The target is a DUF1311 domain-containing protein from Aristophania vespae.

Target sequence: MLKLVKTIFGSAALIYCVSAHAKPFTNEDAIKEAKTYEFYCGDTHTKSECAEAQENFIQDYQNAYAGDYASVTRVADTLWEYRDRSDIVPAMIEACSWQYVVMSYDLKKLPKKDGENMIKICAPAMGKGTKSGLKFSPTRNRLIHARALDIVNIIGAHTVDAVDSDSDE

Starting nanobody, numbered sequentially along the chain: QVQLVETGGGLVQPGGSLKLSCAASGSIERMAQVGWYRQAPGKQRELVATMLVGGLTYSEDSVKGRFTISRDNAKNTVYLQMNSLKPEDTAVYYCNAFGLRGFSGEYWGQGTQVTVSS

The predicted pose of the binder on its target:
């Protein structure tokens, strides 16, 4: 489904060719998306630690889409820490895309960790290793930008609500 | 909304130097990435140099060691120092920045011409 959305913002044209058929991205969509990630647990994490990380990730992922800064940082860290070794390039791109979203927050002072994580997570995502070193990939860079913009647009639509770790019956 | 304006282009002899400036109408301190691209006649636009927040830089192989990207957050300005210029460096140079939430999307300047010629 191809949509070209025009609004009346600064424009004389009203066009509804048209995401009229698109539904809002919701908590249910965030949960489904969170469950699609393949976590590599390897030899540095116990099965129990890995299972807990996956469970916590579902909540963090919802809260990240709800716009919570701490949750966005945890999503980026978790996607990096547990990146799928059988499909490493898309996993690195996804982690880096979330790290770009971390940088979108207007904090009084940039936390040192956020700059360090940009280098740790995004340098390998943007480059392809060669015998002569890491070579920049414009294609990977473009994919990271596109994904980061999609995430920020969902956050800005305010269609995902924050959730609590404790649930009452 | 951020606007980017390049200055500092011009005509220079081979072996010469130029410093390009890119003034942003808003803060660049939190932008994830800033950079410079160029487009020579009959060629596709290509990356020249880019800088991640945190200071890591990438450069095209043909300019490595000759061109240096830098930025001054207090002045909201990105720079490209170009040394040892060659006729092959002749192009329109474009400033680029990627920002999210308040600086949403990818921003481009209009370009500045650099001509390296005897």
């Amino acid at each position: 489904m191809l949509k070209l959305v025009k609004t009346i913002f600064g424009s004389a044209a009203l066009i509804y060719c048209v995401s009229a058929h698109a539904k809002p991205f919701t908590n249910e969509d965030a949960i489904k998306e969170a469950k699609t990630y393949e976590f590599y647990c390897g030899d540095t994490h116990t099965k129990s630690e890995c299972a807990e990380a996956q469970e916590n990730f579902i909540q963090d992922y919802q809260n990240a889409y709800a716009g919570d800064y701490a949750s966005v940082t945890r999503v980026a860290d978790t996607l990096w820490e547990y990146r799928d070794r059988s499909d490493i390039v898309p996993a690195m791109i996804e982690a880096c895309s979330w790290q770009y979203v971390v940088m979108s927050y207007d904090l009084k002072k940039l936390p040192k960790k956020d700059g360090e994580n940009m280098i740790k997570i995004c340098a390998p995502a943007m480059g392809k290793g060669t015998k002569s070193g890491l070579k920049f990939s414009p294609t990977r860079n473009r994919l990271i930008h596109a994904r980061a913009l999609d995430i920020v647009n969902i956050i800005g639509a305010h269609t995902v609500d924050a959730v609590d770790s404790d649930s009452d019956e | 909304q951020v606007q980017l304006v390049e200055t500092g282009g011009g005509l220079v002899q081979p072996g010469g130097s130029l410093k390009l400036s890119c003034a942003a109408s808003g803060s660049i301190e939190r932008m994830a990435q800033v950079g410079w691209y160029r487009q020579a006649p009959g060629k596709q636009r290509e990356l020249v140099a880019t800088m991640l927040v945190g200071g890591l830089t990438y450069s095209e192989d043909s300019v490595k060691g000759r061109f240096t990207i830098s930025r001054d957050n207090a002045k909201n300005t990105v720079y490209l120092q170009m040394n040892s210029l060659k006729p092959e460096d002749t192009a329109v140079y474009y400033c680029n920045a990627f920002g999210l939430r308040g600086f949403s999307g990818e921003y481009w300047g209009q370009g500045t011409q650099v001509t390296v010629s005897s």

All structures and binding outcomes here come from computed models of the complex, not from measurements.

With the starting nanobody as the reference, what does L52M/F98Q, in CDR2 and CDR3, do to binding?

Prediction: Computed binding goes down sharply. In the reference, binder Leu52 lies against target Met118 and Met126, and binder Phe98 against target Tyr100, His145 and Leu149. The variant cannot be placed reliably on the target. Methionine stays hydrophobic while glutamine turns a ring into a polar amide, but this pair alone cannot show which substitution matters.

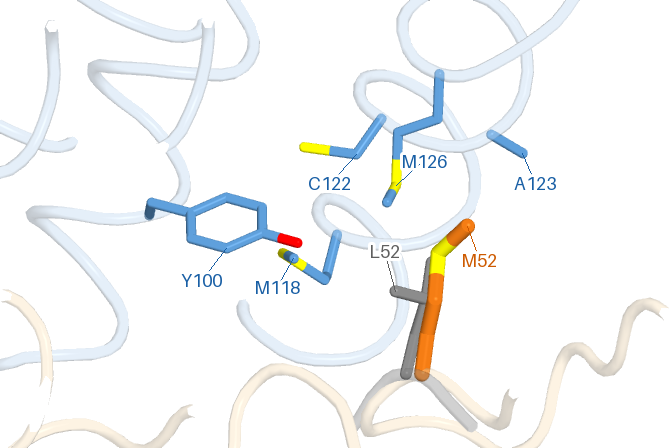
L52M near target Tyr100, Met118 and Met126, with the old side chain gray, the new one orange and target residues blue. Each close-up shows one of several predicted models, with close polar atoms joined by dashes; the text goes by what most predictions agree on, which may be fewer bonds.

How does T50S/F98R, again in CDR2 and CDR3, compare with the reference?

Prediction: It underperforms badly in silico, with no dependable binding arrangement. Serine removes a methyl group from binder Thr50, which touches target Phe136. Arginine brings a charge to the largely nonpolar site of binder Phe98. Either could contribute.

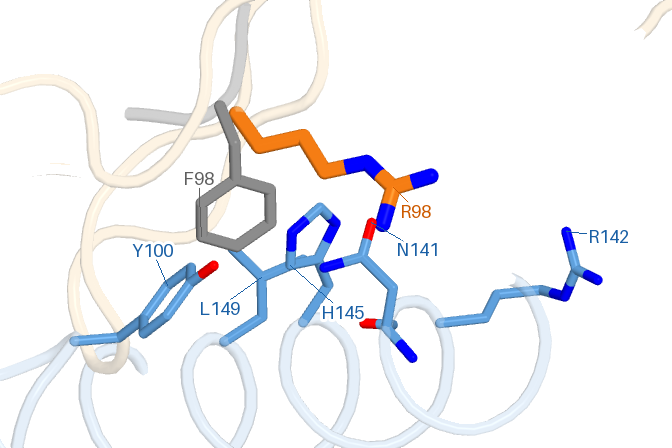
F98R, laid onto the reference pose, near target Tyr100, His145 and Leu149.

What happens with L52K alone?

Prediction: The substitution is expected to reduce affinity greatly, and the model finds no convincing complex. Binder Leu52 sits against Met118 and Met126 on a target helix. Lysine probably pays heavily for bringing its charge out of water and onto this hydrophobic surface.

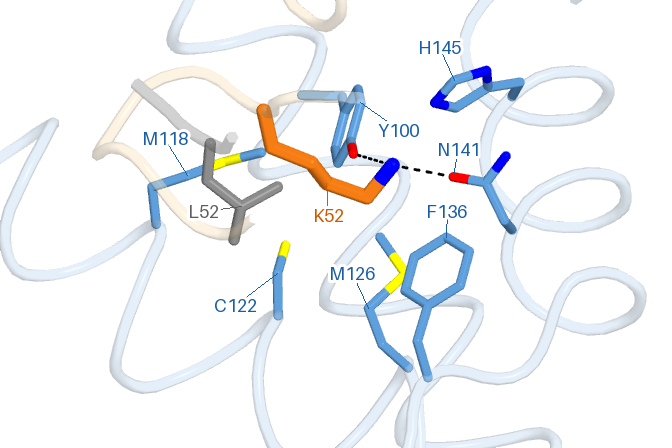
L52K near target Met118, Cys122 and Met126.

What is the effect of T50E/Y58F, both in CDR2?

Prediction: Computed binding goes down. Binder Glu50 still touches target Phe136, though an acid is an unlikely partner for that ring. Binder Phe58 keeps the tyrosine's contacts with target Leu134 and Phe136 and adds Met126, but without a hydroxyl it loses the hydrogen bond to the backbone of target Ala123. The salt bridge from binder Asp61 to target Lys135 also disappears. The two substitutions' effects cannot be separated.

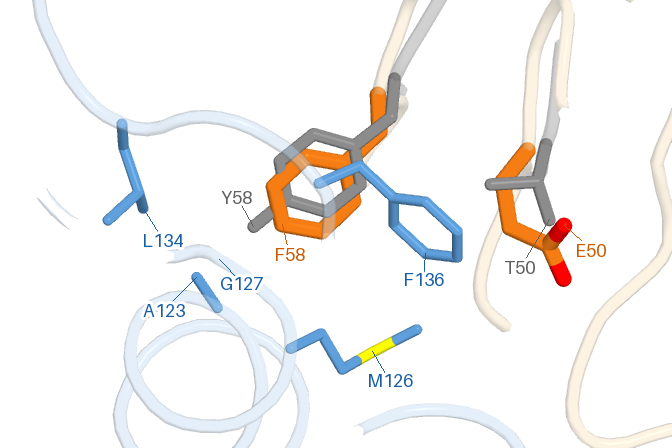
T50E/Y58F near target Ala123, Met126, Leu134 and Phe136.

How does the CDR2 pair L56I/Y58H fare?

Prediction: It is predicted to diminish binding. Binder Ile56 keeps the leucine's contact with target Ile119 but lets go of Ala123. Binder His58 stays against target Phe136 and hydrogen-bonds to the backbone of Leu134 instead of Ala123. Binder Asp61 loses its salt bridge, while binder Arg30 gains a hydrogen bond to the backbone of target Val102 and contacts with Met103 and Leu110. Those gains evidently do not make up the difference.

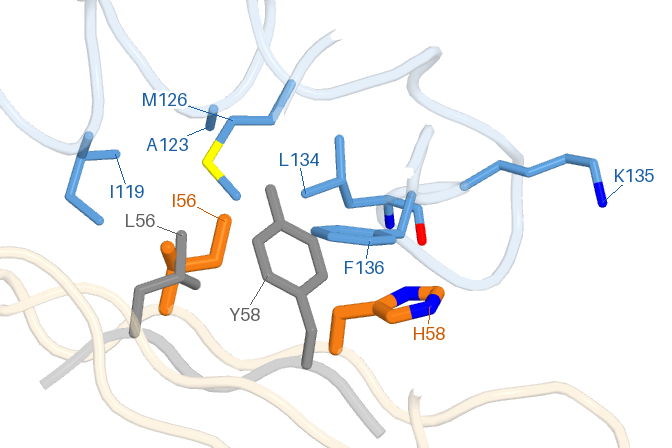
L56I/Y58H near target Ile119, Ala123, Leu134 and Phe136.

What does F98Q do by itself?

Prediction: Computed binding falls steeply, and no reliable complex emerges. This substitution is therefore enough to account for the result with L52M/F98Q, leaving the effect of methionine unknown. Glutamine presumably cannot replace the broad, nonpolar face that binder Phe98 presents to target Tyr100, His145 and Leu149.

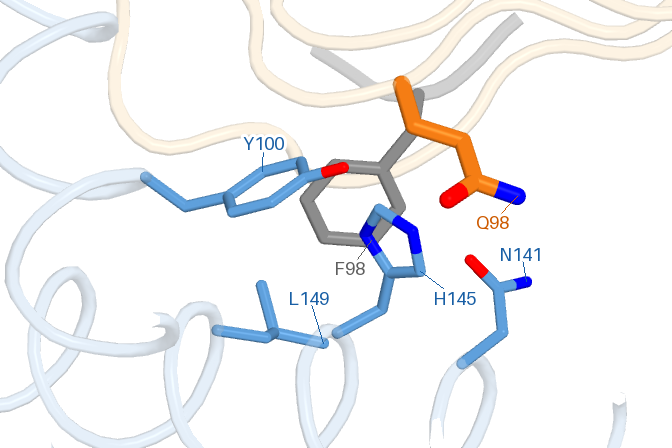
F98Q near target Tyr100, Asn141, His145 and Leu149.

What follows from V53I/L100F, in CDR2 and CDR3?

Prediction: Expected affinity is about unchanged. Binder Ile53 touches target Met103 and Met118, as valine does. Binder Leu100 nestles among target Tyr100, Val101, Ser104, Ala148, Leu149 and Val152, whereas phenylalanine only grazes Met103 and Ser104. A new hydrogen bond from binder Tyr37 to target Asn141 may offset some of that loss.

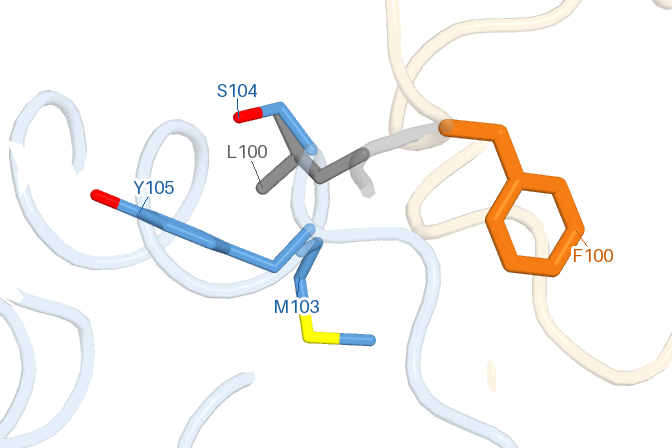
L100F near target Met103, Ser104 and Tyr105, with the reference laid onto the new pose.

How does T50Y/L52S, within CDR2, affect binding?

Prediction: The pair is expected to reduce affinity severely, and the variant's position on the target is uncertain. Tyrosine may crowd target Phe136, where the small binder Thr50 fits. Serine at binder position 52 is short and polar, and would probably leave target Met118 and Met126 poorly covered. Neither is tested alone.

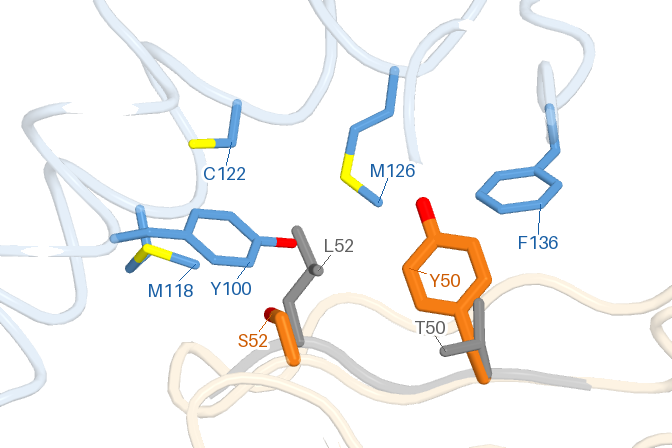
T50Y/L52S, laid onto the reference pose, near target Met118, Met126 and Phe136.

What about L100M, in CDR3?

Prediction: It performs about as well as the reference in silico. Binder Met100 merely brushes target Ser104, giving up the leucine's extensive hydrophobic contacts. The contacts do not explain why this costs so little, but both replacements suggest that the position tolerates other nonpolar side chains.

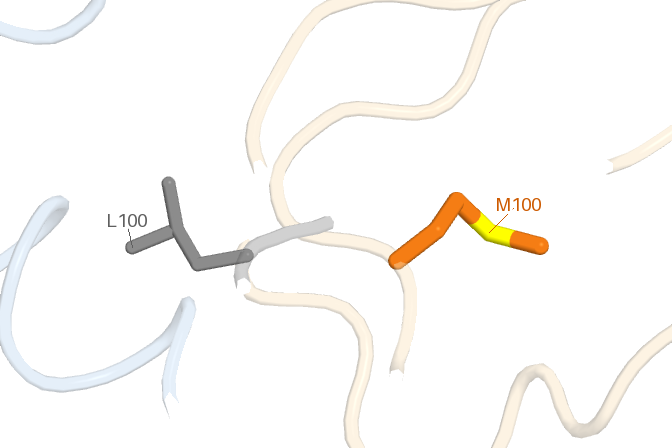
L100M, with the reference laid onto the new pose and no target residue close enough to be drawn.

What does Y58R alone do?

Prediction: Computed binding goes down. Binder Arg58 still lies against target Phe136, but the tyrosine's contact with Leu134 and its hydrogen bond to the Ala123 backbone are gone. A flexible, charged side chain seems to suit this hydrophobic patch less well than a ring.

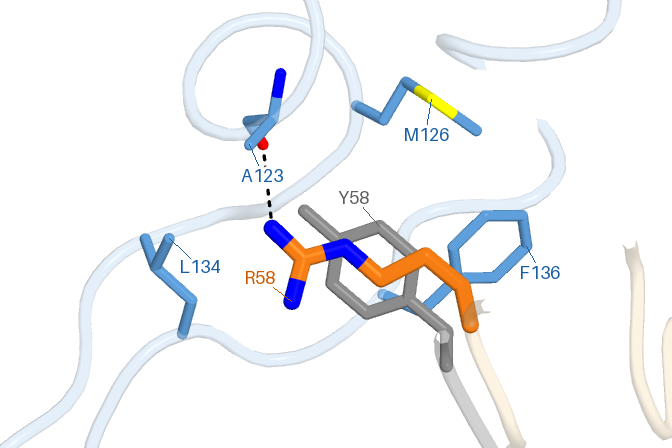
Y58R near target Ala123, Met126, Leu134 and Phe136.

And when a CDR3 substitution joins it, in Y58R/G105S?

Prediction: This variant also underperforms the reference in silico. Binder Ser105 makes firmer contact with target Leu149 than glycine does, but binder Arg58 only skims target Ala123, Leu134 and Phe136. Since Y58R alone lowers computed binding, arginine is the likely cause, and serine does not compensate.

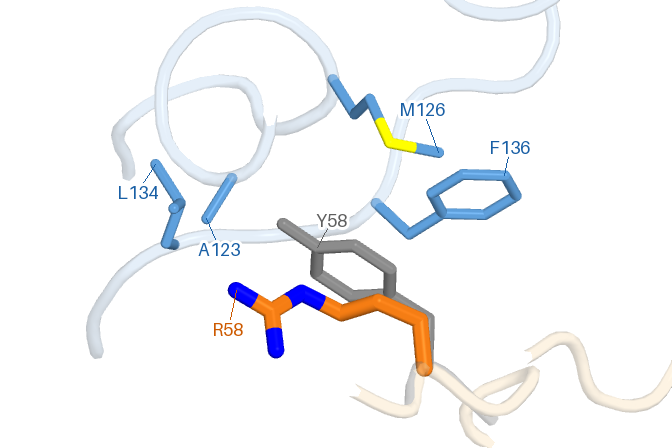
Y58R near target Ala123, Leu134 and Phe136.

What is the outcome of F98S/E106Y, both in CDR3?

Prediction: The pair is predicted to diminish binding drastically, with no trustworthy model of the complex. Serine removes the ring of binder Phe98, and tyrosine replaces binder Glu106, which only lightly touches target His145. Given the result for F98Q, the missing ring is the stronger suspect, though tyrosine may contribute.

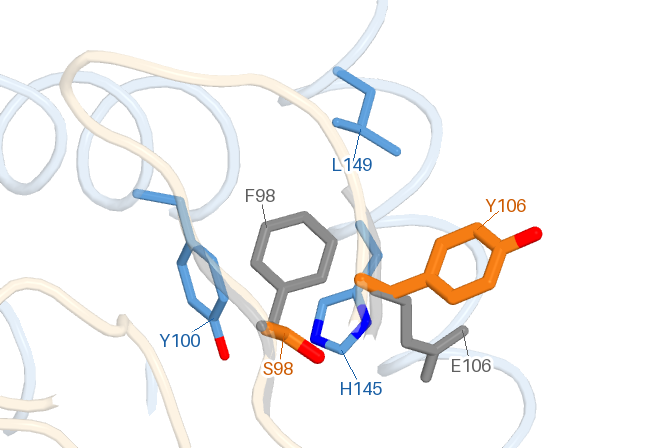
F98S/E106Y, laid onto the reference pose, near target Tyr100, His145 and Leu149.

How does Y58K/R101Y, in CDR2 and CDR3, compare?

Prediction: It is expected to reduce affinity. Binder Lys58 keeps only the contact with target Phe136, much as arginine does. Binder Arg101 touches target Ser104 and hydrogen-bonds to Tyr105, whereas its tyrosine replacement touches and hydrogen-bonds to Asp106 in the same target loop. The loss fits the pattern at binder position 58, but R101Y is not isolated.

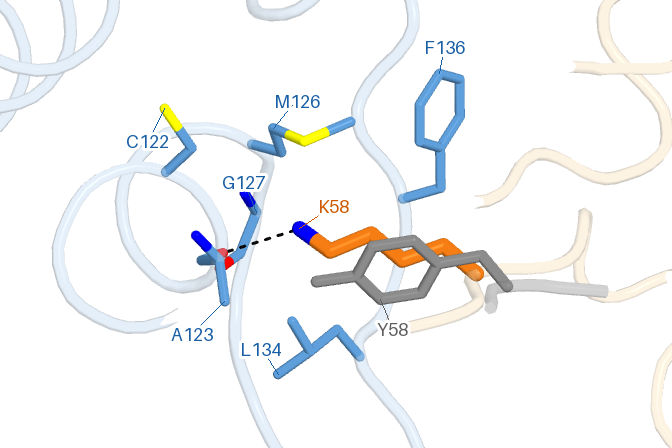
Y58K near target Ala123, Met126, Leu134 and Phe136.

What happens with Y58M/F98K?

Prediction: Computed binding drops a long way, and the model cannot settle on a complex. Methionine lacks the ring and hydroxyl that binder Tyr58 offers to target Leu134, Phe136 and Ala123, and lysine puts a charge in place of binder Phe98. The other variants replacing Tyr58 lose less, so F98K probably dominates.

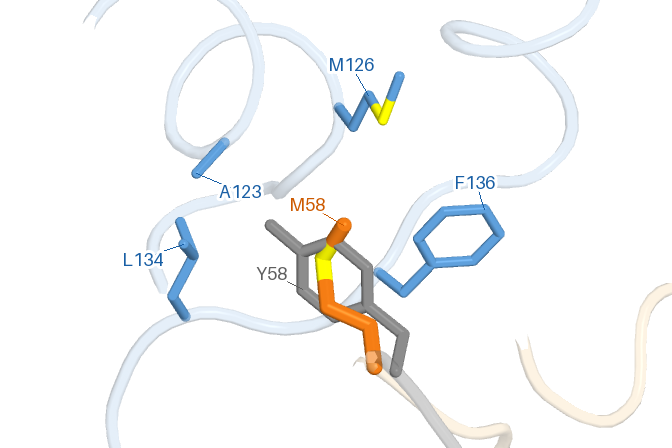
Y58M near target Ala123, Met126, Leu134 and Phe136.

What is the effect of L56I/T57I, at neighboring CDR2 positions?

Prediction: The pair is expected to enhance affinity, and this variant becomes the reference. Binder Ile56 has no consistent target contact, unlike the leucine beside target Ile119 and Ala123. Binder Ile57 lightly touches target Ile119, Ala123, Met126 and Leu134, where threonine makes no lasting contact. Meanwhile, binder Thr50 leaves target Phe136, and binder Tyr58 loses its Ala123 hydrogen bond and Leu134 contact. Extra nonpolar surface at position 57 may help, but the contacts do not readily explain the gain, and neither substitution can be credited alone.

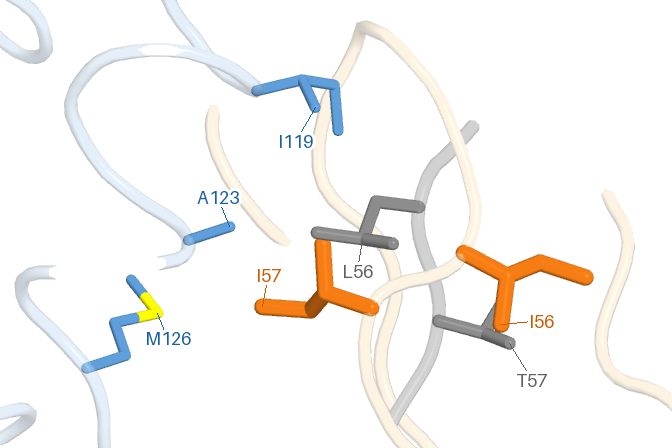
L56I/T57I near target Ile119, Ala123 and Met126.

What does L52I do when added to the reference carrying L56I/T57I?

Prediction: It outperforms that reference in silico and is kept. Binder Leu52 there touches target Met118, Ile119, Cys122 and Met126, while isoleucine keeps Met126 and reaches Tyr100 instead of the others. Binder Ile56 now meets target Met118, binder Thr50 returns to Phe136, and binder Gln33 settles against His145, although binder Leu100 loses target Val101. Isoleucine preserves the hydrophobic character but branches closer to the backbone, which may let the surrounding residues fit better.

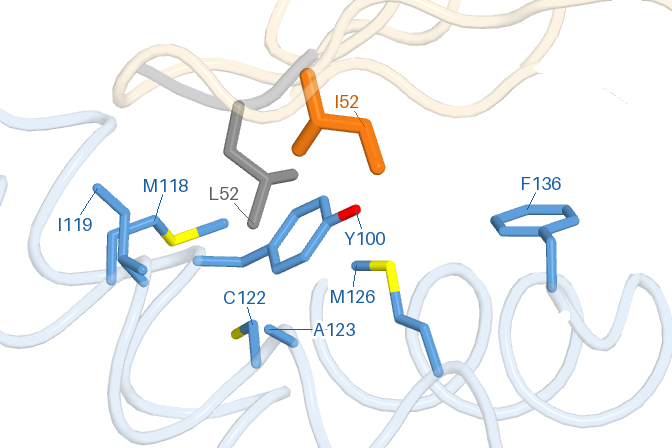
L52I near target Tyr100, Met118, Cys122 and Met126.

The best design overall carries L52I/L56I/T57I. It is predicted to bind far better than the starting nanobody, and its interface is modelled with confidence.

Final sequence: QVQLVETGGGLVQPGGSLKLSCAASGSIERMAQVGWYRQAPGKQRELVATMIVGGIIYSEDSVKGRFTISRDNAKNTVYLQMNSLKPEDTAVYYCNAFGLRGFSGEYWGQGTQVTVSS

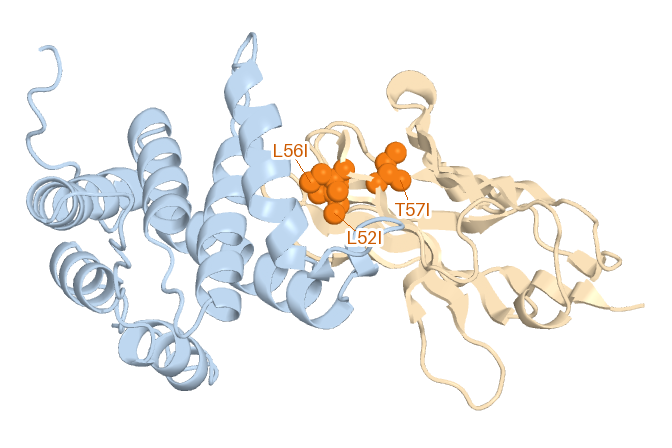
The whole final complex, with the target pale blue, the binder pale orange and the side chains that differ from the start as orange spheres.

What, then, does this target want from a binder?

The predictions favor hydrophobic coverage of its helices, anchored at binder positions 98 and 52. Phenylalanine at 98 rests against target Tyr100 and His145, and every variant with a polar or charged residue there loses heavily in silico. Position 52 favors a branched aliphatic side chain against target Met126, with isoleucine ahead of leucine in the background tested. Isoleucines at 56 and 57 are favored as a pair, near the target helix bearing Met118 and Ile119.

Tyrosine is the preferred residue at binder position 58. In the final model its ring meets target Met126, Leu134 and Phe136, and its hydrogen bond to the Ala123 backbone is back, though the L56I/T57I result suggests that bond is not indispensable. Binder Leu47 and Thr50 also cover target Phe136, while binder positions 53 and 100 appear to accept some nonpolar alternatives.

Polar contacts complete the modelled interface. Binder Gln33 hydrogen-bonds to target Tyr100, Asn141 and His145, binder Glu106 to His145, and binder Arg101 to the Ser104 backbone, while binder Arg30 forms a salt bridge with target Asp106. None of these is tested alone. Above all, the predictions favor keeping the ring at binder position 98 and avoiding positive charge at 52 and 58, where the target presents a hydrophobic surface.